# Mutating a minibinder against a Sulfurimonas acetyltransferase

The target was an acetyltransferase from Sulfurimonas.

Target sequence: MYTKNMALNYIKMVQESSAHKVFAVCDIKTDFHIGNVSLQNISPKNRSAELAIVIGERNFIGKGIGKEAGKLLIEYGFKKLNLHRIYCGTSQYNIAMQKLALNLKMKQEGIGIDAMMKNNKFIDIYRYAIINKDTMSENNI

Starting binder sequence: MTLEELAEALKAARRRLRPANNPEARARRARVLHEILKSLDPEADIFYIREGNTQLFQFGGFVIVIDADGSIAVWERRQ

Backbone model:
Amino acid sequence: MYTKNMALNYIKMVQESSAHKVFAVCDIKTDFHIGNVSLQNISPKNRSAELAIVIGERNFIGKGIGKEAGKLLIEYGFKKLNLHRIYCGTSQYNIAMQKLALNLKMKQEGIGIDAMMKNNKFIDIYRYAIINKDTMSENNI
Amino acid sequence: MTLEELAEALKAARRRLRPANNPEARARRARVLHEILKSLDPEADIFYIREGNTQLFQFGGFVIVIDADGSIAVWERRQ
């Protein structure tokens, strides 16, 4: 009997099932992989997760794929995962991601001053979140 | 189109949206659903993401989720 192996498998299973969900963005006709969209740091206790979007194919950058992927995953997070809050952060210099967050109906909730070191300089991280209005119904506490 | 009309169309087509538990079967299922959705609204944008054999589609203002066993959930997207 291997209690060590059983413990490691349990920890891996919990991490995979509760830590993040990674979705492939694919062409519907060819199944060609375009990029990923994920919910990370999923907290069932706080009903929250961080949204991450990576569109790696150059031919698809700038075509609204990030917006559609983000919209779809936010809907899934709120409806199927019972999340209340989905958030993200991006560099003060990443104007595209800042605009995408606003296009996803996220609101800027703060700035992490000098929150990241890049190229030997500290930079600010702009922070955004969207709240599930259905969980804010009249019956909320 | 109403959520009920979409749900009825998907029910009518469910024999074509069979369980899928491998990459070829899920790719075939996505193509069949694409066909169905385009017949319902040729001008609608359709967007597709997947995690394993769970498939998520946006069709106009609707979200469609098909699980590996063929279970289908649909709802109207909030905006």

All structures and binding outcomes here are computed predictions, with no experimental measurements behind them.

## Trial 1. E51P

E51P altered the binder's first strand, where glutamate lay against target K21, V22 and F23. The variant's predicted affinity was far lower than that of the incumbent, the best design so far and here the starting binder. No reliable bound arrangement emerged. Proline restricts the backbone and lacks an amide hydrogen, so it probably disrupted this strand's pairing with the target.

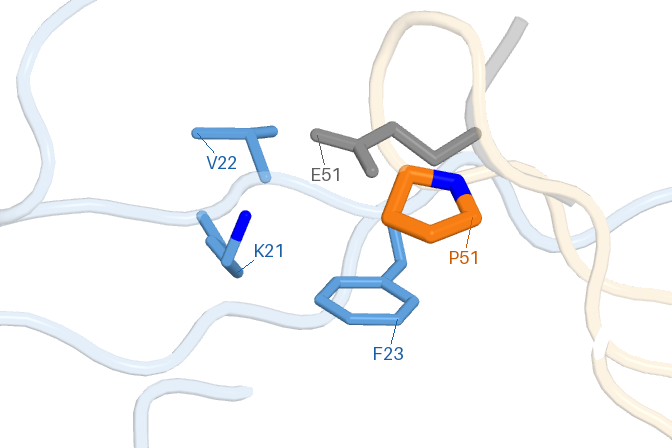
E51P beside target K21, V22 and F23, with the old side chain gray, the new one orange and target residues blue. Each close-up shows one of several predicted models, with close polar atoms joined by dashes; some don't hold up in repeat predictions, and the text doesn't count them.

## Trial 2. R26N+I49L+R50Y+Q58W

Binder R26, in the second helix, grazed target D31, while first-strand R50 formed a salt bridge with it. I49 contacted target F23, V25 and L72, and second-strand Q58 also met L72. Given R26N+I49L+R50Y+Q58W, the variant was expected to fall short of the incumbent in binding. L49 additionally reached target V37 and W58 reached K71, but the salt bridge disappeared, as did binder Y48's backbone hydrogen bond to target C26. These polar losses may have outweighed the added packing.

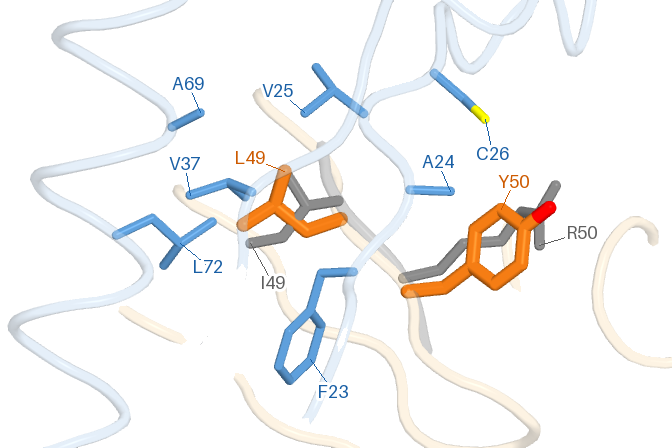
I49L and R50Y near target F23, V25, C26 and L72.

## Trial 3. V63Y

V63Y enlarged a third-strand residue resting on target L72 and E75. It yielded a binder predicted to grip less firmly than the incumbent. Tyrosine kept both partners, but binder R77 lost its packing on E75 and R78 its backbone hydrogen bond there. The ring may have crowded the binder's terminal loop away.

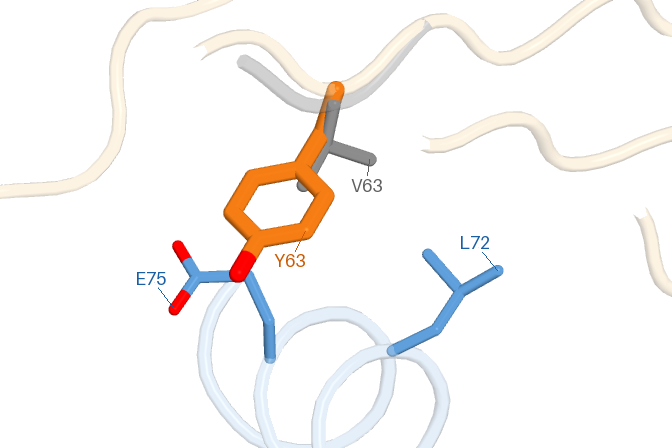
V63Y with target L72 and E75.

## Trial 4. A12E+I49F+E51D+R77L

Binder A12, in the first helix, had no lasting target contact. I49 and E51 flanked target F23, and loop residue R77 touched E75 near the like-charged K71. In the model, A12E+I49F+E51D+R77L rendered the binder far less potent than the incumbent. D51 gained a salt bridge to target K21, but F49 traded F23 for A69, and binder F47 left V25 and A69. The new ring possibly disturbed the hydrophobic packing, although it was not tested alone.

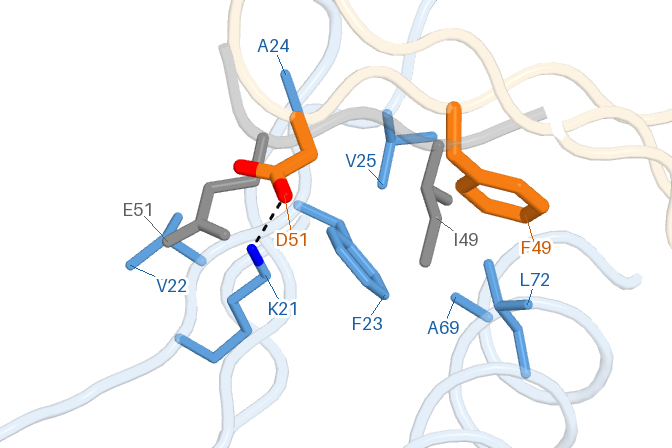
I49F and E51D near target K21, F23, V25 and A69.

## Trial 5. I49F+E51Y+L56I+R78Y

Binder I49 and E51 both touched target F23, as did second-strand L56, which also met L72 and Y76. The backbone of binder R78 hydrogen-bonded to target E75. With I49F+E51Y+L56I+R78Y, predicted affinity was far below the incumbent's. The complex could not be modelled confidently. Reshaping so much of the surface around F23 may have spoiled the fit.

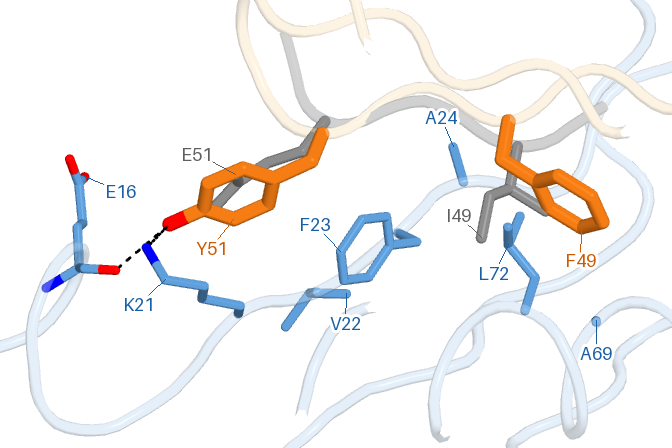
I49F and E51Y near target K21, F23 and L72.

## Trial 6. A30V+I49V+L56A+W75Y

Binder A30, in the second helix, brushed target I28, while I49 and L56 shared F23 and L72. Fourth-strand W75 hydrogen-bonded to target E75 and lay against K79 and K80. Given A30V+I49V+L56A+W75Y, the variant was expected to fall far short of the incumbent. Its placement was uncertain. Shortening both I49 and L56 plausibly left the hydrophobic patch underfilled.

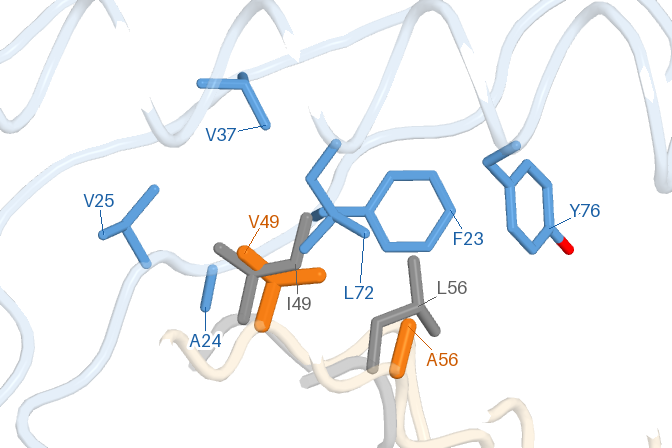
I49V and L56A near target F23, V25, L72 and Y76.

## Trial 7. R31K+I49V+R50K+R78P

Binder R31, in the second helix, rested on target K29. I49 occupied the hydrophobic patch, R50 paired with target D31, and R78 bonded to E75. R31K+I49V+R50K+R78P yielded a binder predicted to grip much less firmly than the incumbent. V49 and K50 kept their partners, but K31 only skimmed the target and P78 lost the backbone bond to E75. Proline's inability to donate that bond may have contributed.

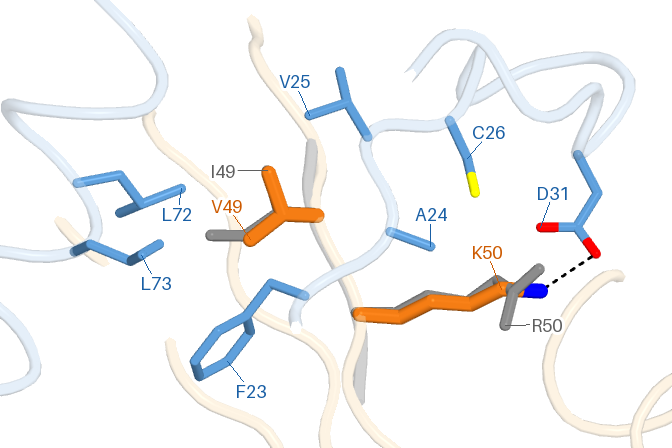
R50K and I49V near target F23, A24, V25 and D31.

## Trial 8. R50K

R50K alone replaced the arginine that bonded to target A24 through its backbone, packed against A24 and C26, and bridged to D31. The modelled binder was about as potent as the incumbent, which was retained. Lysine preserved all these interactions. Either positive side chain apparently sufficed, pointing to the other mutations as the source of trial 7's decline.

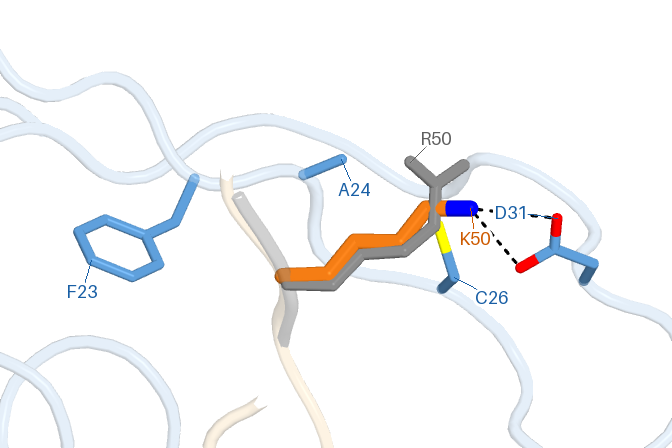
R50K with target A24, C26 and D31.

## Trial 9. I46L+F47Y+Y48A+Q79R

On the binder's first strand, I46 grazed target I28, F47 contacted V25, I65, E68 and A69, and Y48 covered C26 and I28, bonding to C26's backbone. Terminal Q79 brushed target K71 and K105. With I46L+F47Y+Y48A+Q79R, computed affinity was far lower than the incumbent's. L46 settled against I28, but Y47 retained only E68, A48 lost C26 entirely, and R79 found no stable partner. The strand had probably loosened from the target.

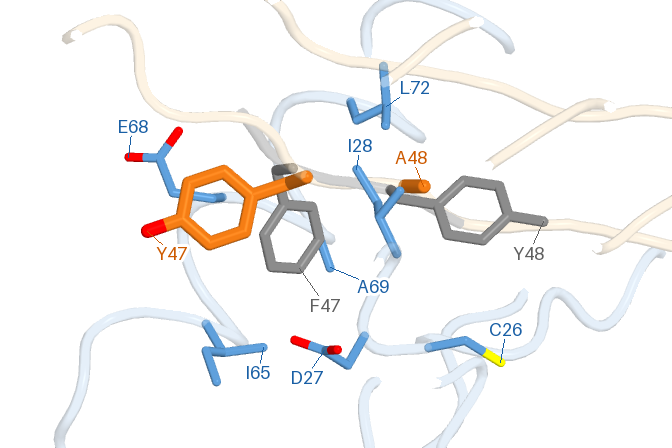
F47Y and Y48A near target C26, I28, E68 and A69.

## Trial 10. F47L

F47L substituted a smaller aliphatic group for the ring lying against target V25, I65, E68 and A69. The variant was expected to surpass the incumbent in binding, and it became the new incumbent. Leucine gave up V25 and I65 but reached L72, while binder R78 gained a salt bridge to target E75. Leucine may have seated more comfortably against the target helix.

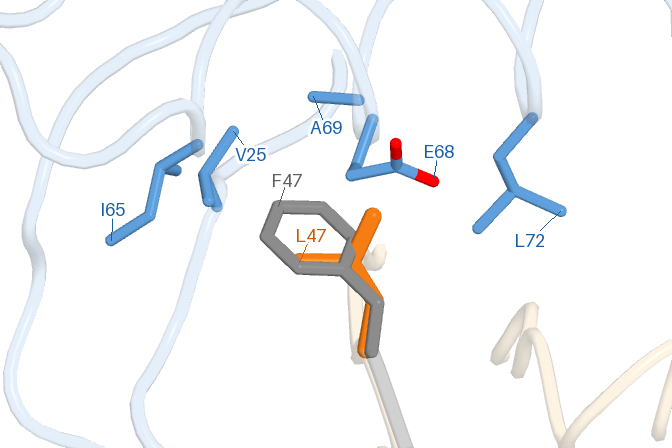
F47L with target V25, I65, E68, A69 and L72.

## Trial 11. A30I+I49V+E51D+L56Q

Binder A30 lay at the fringe of target I28, while I49, E51 and L56 surrounded F23. A30I+I49V+E51D+L56Q yielded a binder predicted to grip far less firmly than the incumbent. No dependable complex was obtained. A polar glutamine facing target F23, L72 and Y76 was a plausible liability, though the mutations could not be separated.

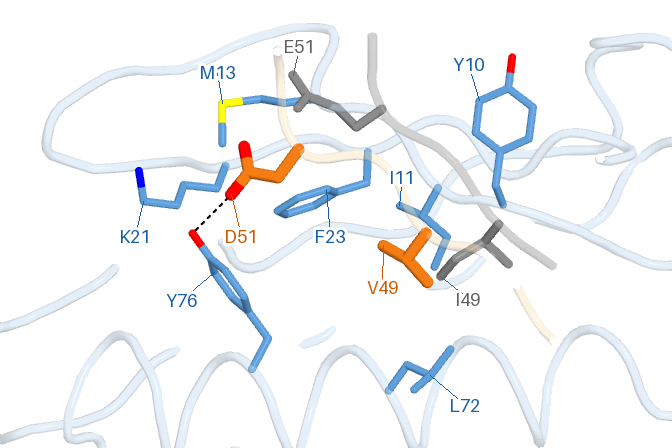
I49V and E51D near target K21, F23 and L72.

## Trial 12. E51P

E51P was applied to the L47 design, where the glutamate touched target V22 and F23. It was predicted to render the binder far less potent than the incumbent. Again no convincing bound position appeared, suggesting that proline's backbone constraint mattered in both backgrounds.

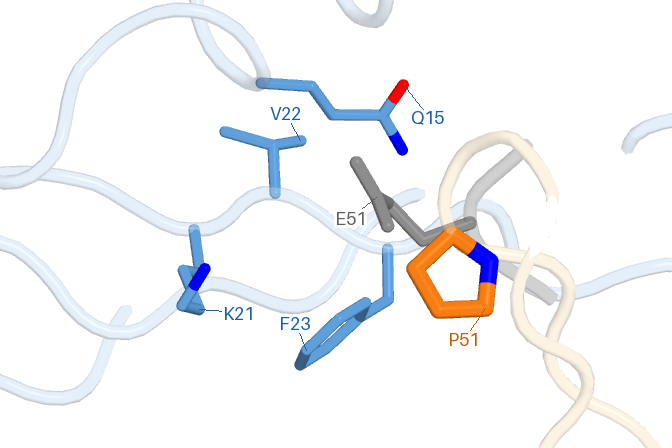
E51P near target K21, V22 and F23.

## Trial 13. F57Y

F57Y added a hydroxyl to the second-strand ring that contacted target I28. Predicted affinity was lower than the incumbent's. Tyrosine still met I28, but binder R78 lost its salt bridge to target E75. The local contacts did not explain the decline.

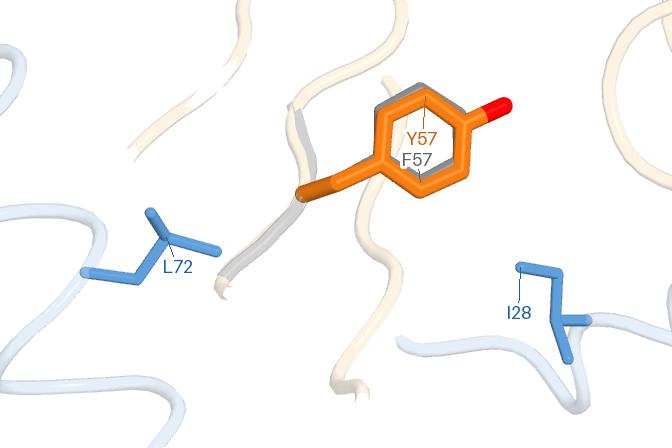
F57Y with target I28 and L72.

## Trial 14. I49M+V63G+V65F+R78M

Binder I49 touched target F23, V25 and L72, while third-strand V63 met L72 and E75, and V65 met Y76. Binder R78 formed salt bridges with target E75 and D134 and hydrogen bonds with E75 and N132. Given I49M+V63G+V65F+R78M, the variant was expected to bind more strongly than the incumbent, and it was carried forward.

M49 extended to target V37, A69 and L73, and F65 added K80, whereas G63 scarcely reached L72. M78 gave up the salt bridges but packed against K71, I74 and E75, with backbone bonds to K71 and E75. The binder's first helix also gained contacts with target S137, N139 and I141. Broader packing probably helped, but no single mutation could be credited.

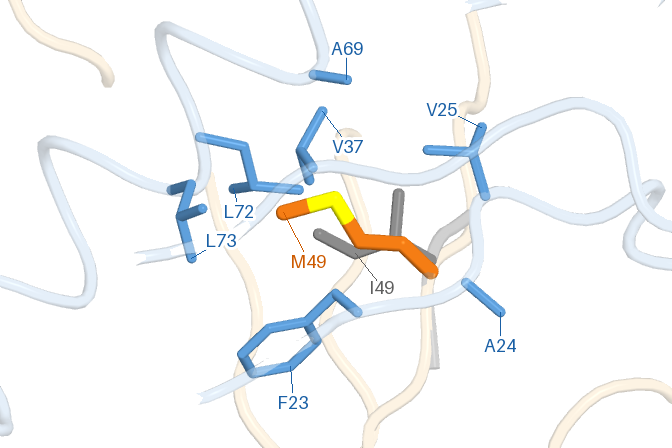
I49M among target F23, V25, V37, A69, L72 and L73.

## Trial 15. M49I

M49I restored isoleucine where methionine spanned target F23, V25, V37, A69, L72 and L73. It yielded a binder predicted to grip about as firmly as the incumbent, so M49 stayed. Isoleucine reached only F23, V25 and L72. Methionine's extra contacts thus seemed dispensable, and the preceding gain probably arose from V63G, V65F or R78M, singly or together.

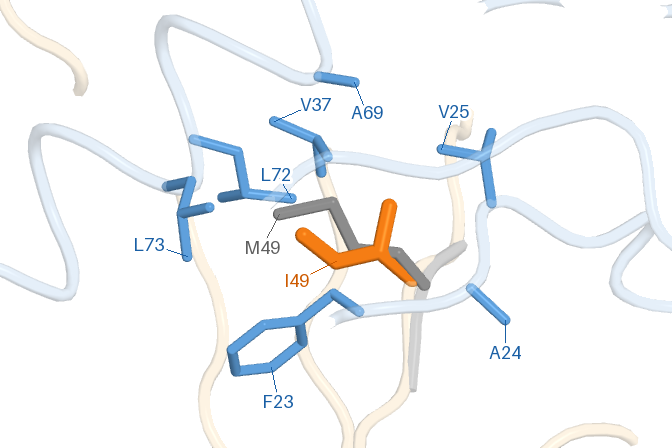
M49I among target F23, V25, V37, A69, L72 and L73.

## Trial 16. Y48I

Y48I replaced the first-strand ring covering target C26 and I28. The modelled binder was less potent than the incumbent. Isoleucine kept both partners and the backbone bond to C26, but other contacts shifted: binder L47 exchanged target E68 for V25, R50 lost packing on A24, and R77 lost it on K71. The flat ring may have positioned the strand better than a branched side chain.

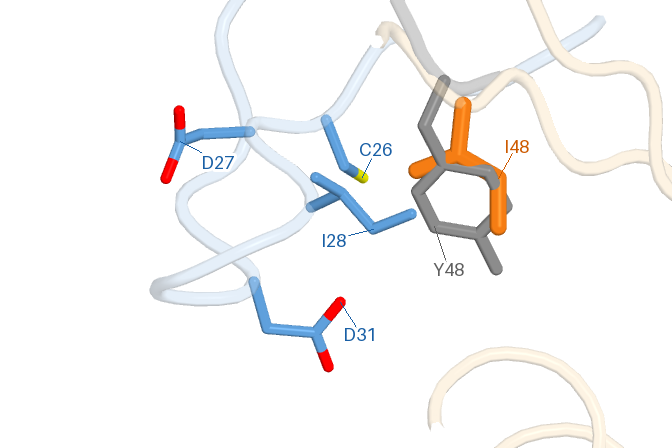
Y48I near target C26, D27 and I28.

## What the target wants from a binder

The best design came from trial 14. It carried F47L+I49M+V63G+V65F+R78M and was predicted to bind far better than the starting binder.

Final binder sequence: MTLEELAEALKAARRRLRPANNPEARARRARVLHEILKSLDPEADILYMREGNTQLFQFGGFGIFIDADGSIAVWERMQ

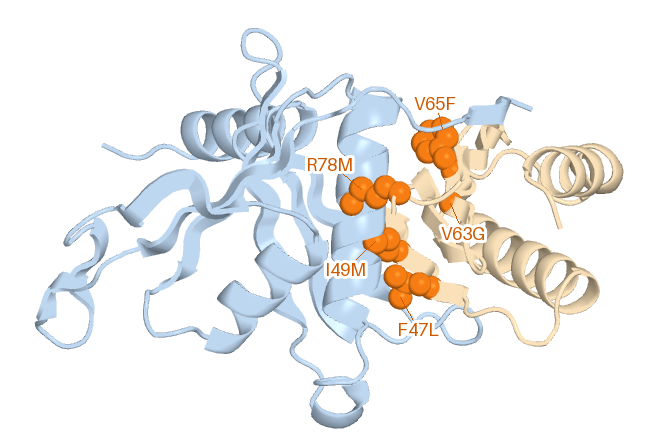
The final complex, with the target pale blue, the binder pale orange and side chains differing from the start as orange spheres.

The predictions favored a binder strand paired with the target's, joining Y48 to target C26 and position 50 to A24 through backbone hydrogen bonds. Along it, they preferred leucine to phenylalanine at 47 and tyrosine to isoleucine at 48. They accepted methionine or isoleucine at 49, facing target F23, V25 and L72, and arginine or lysine at 50, facing D31. Binder L56 and F57 supplied hydrophobic cover for target F23 and I28, respectively.

Against the target helix spanning E68 to K80, the favored design combined G63, F65 and M78 with W75 and R77, both of which bonded to target E75. Its fourth strand also paired with the target's tail, joining binder I72 to target I141 and V74 to N139, although this pairing was never tested directly.

The predictions argued most strongly against proline at binder position 51, and also against tyrosine at 57 or 63. Valine or phenylalanine at 49, replacements of L56 and proline at 78 appeared only in combinations that fared poorly, so they remained suspect without being individually implicated.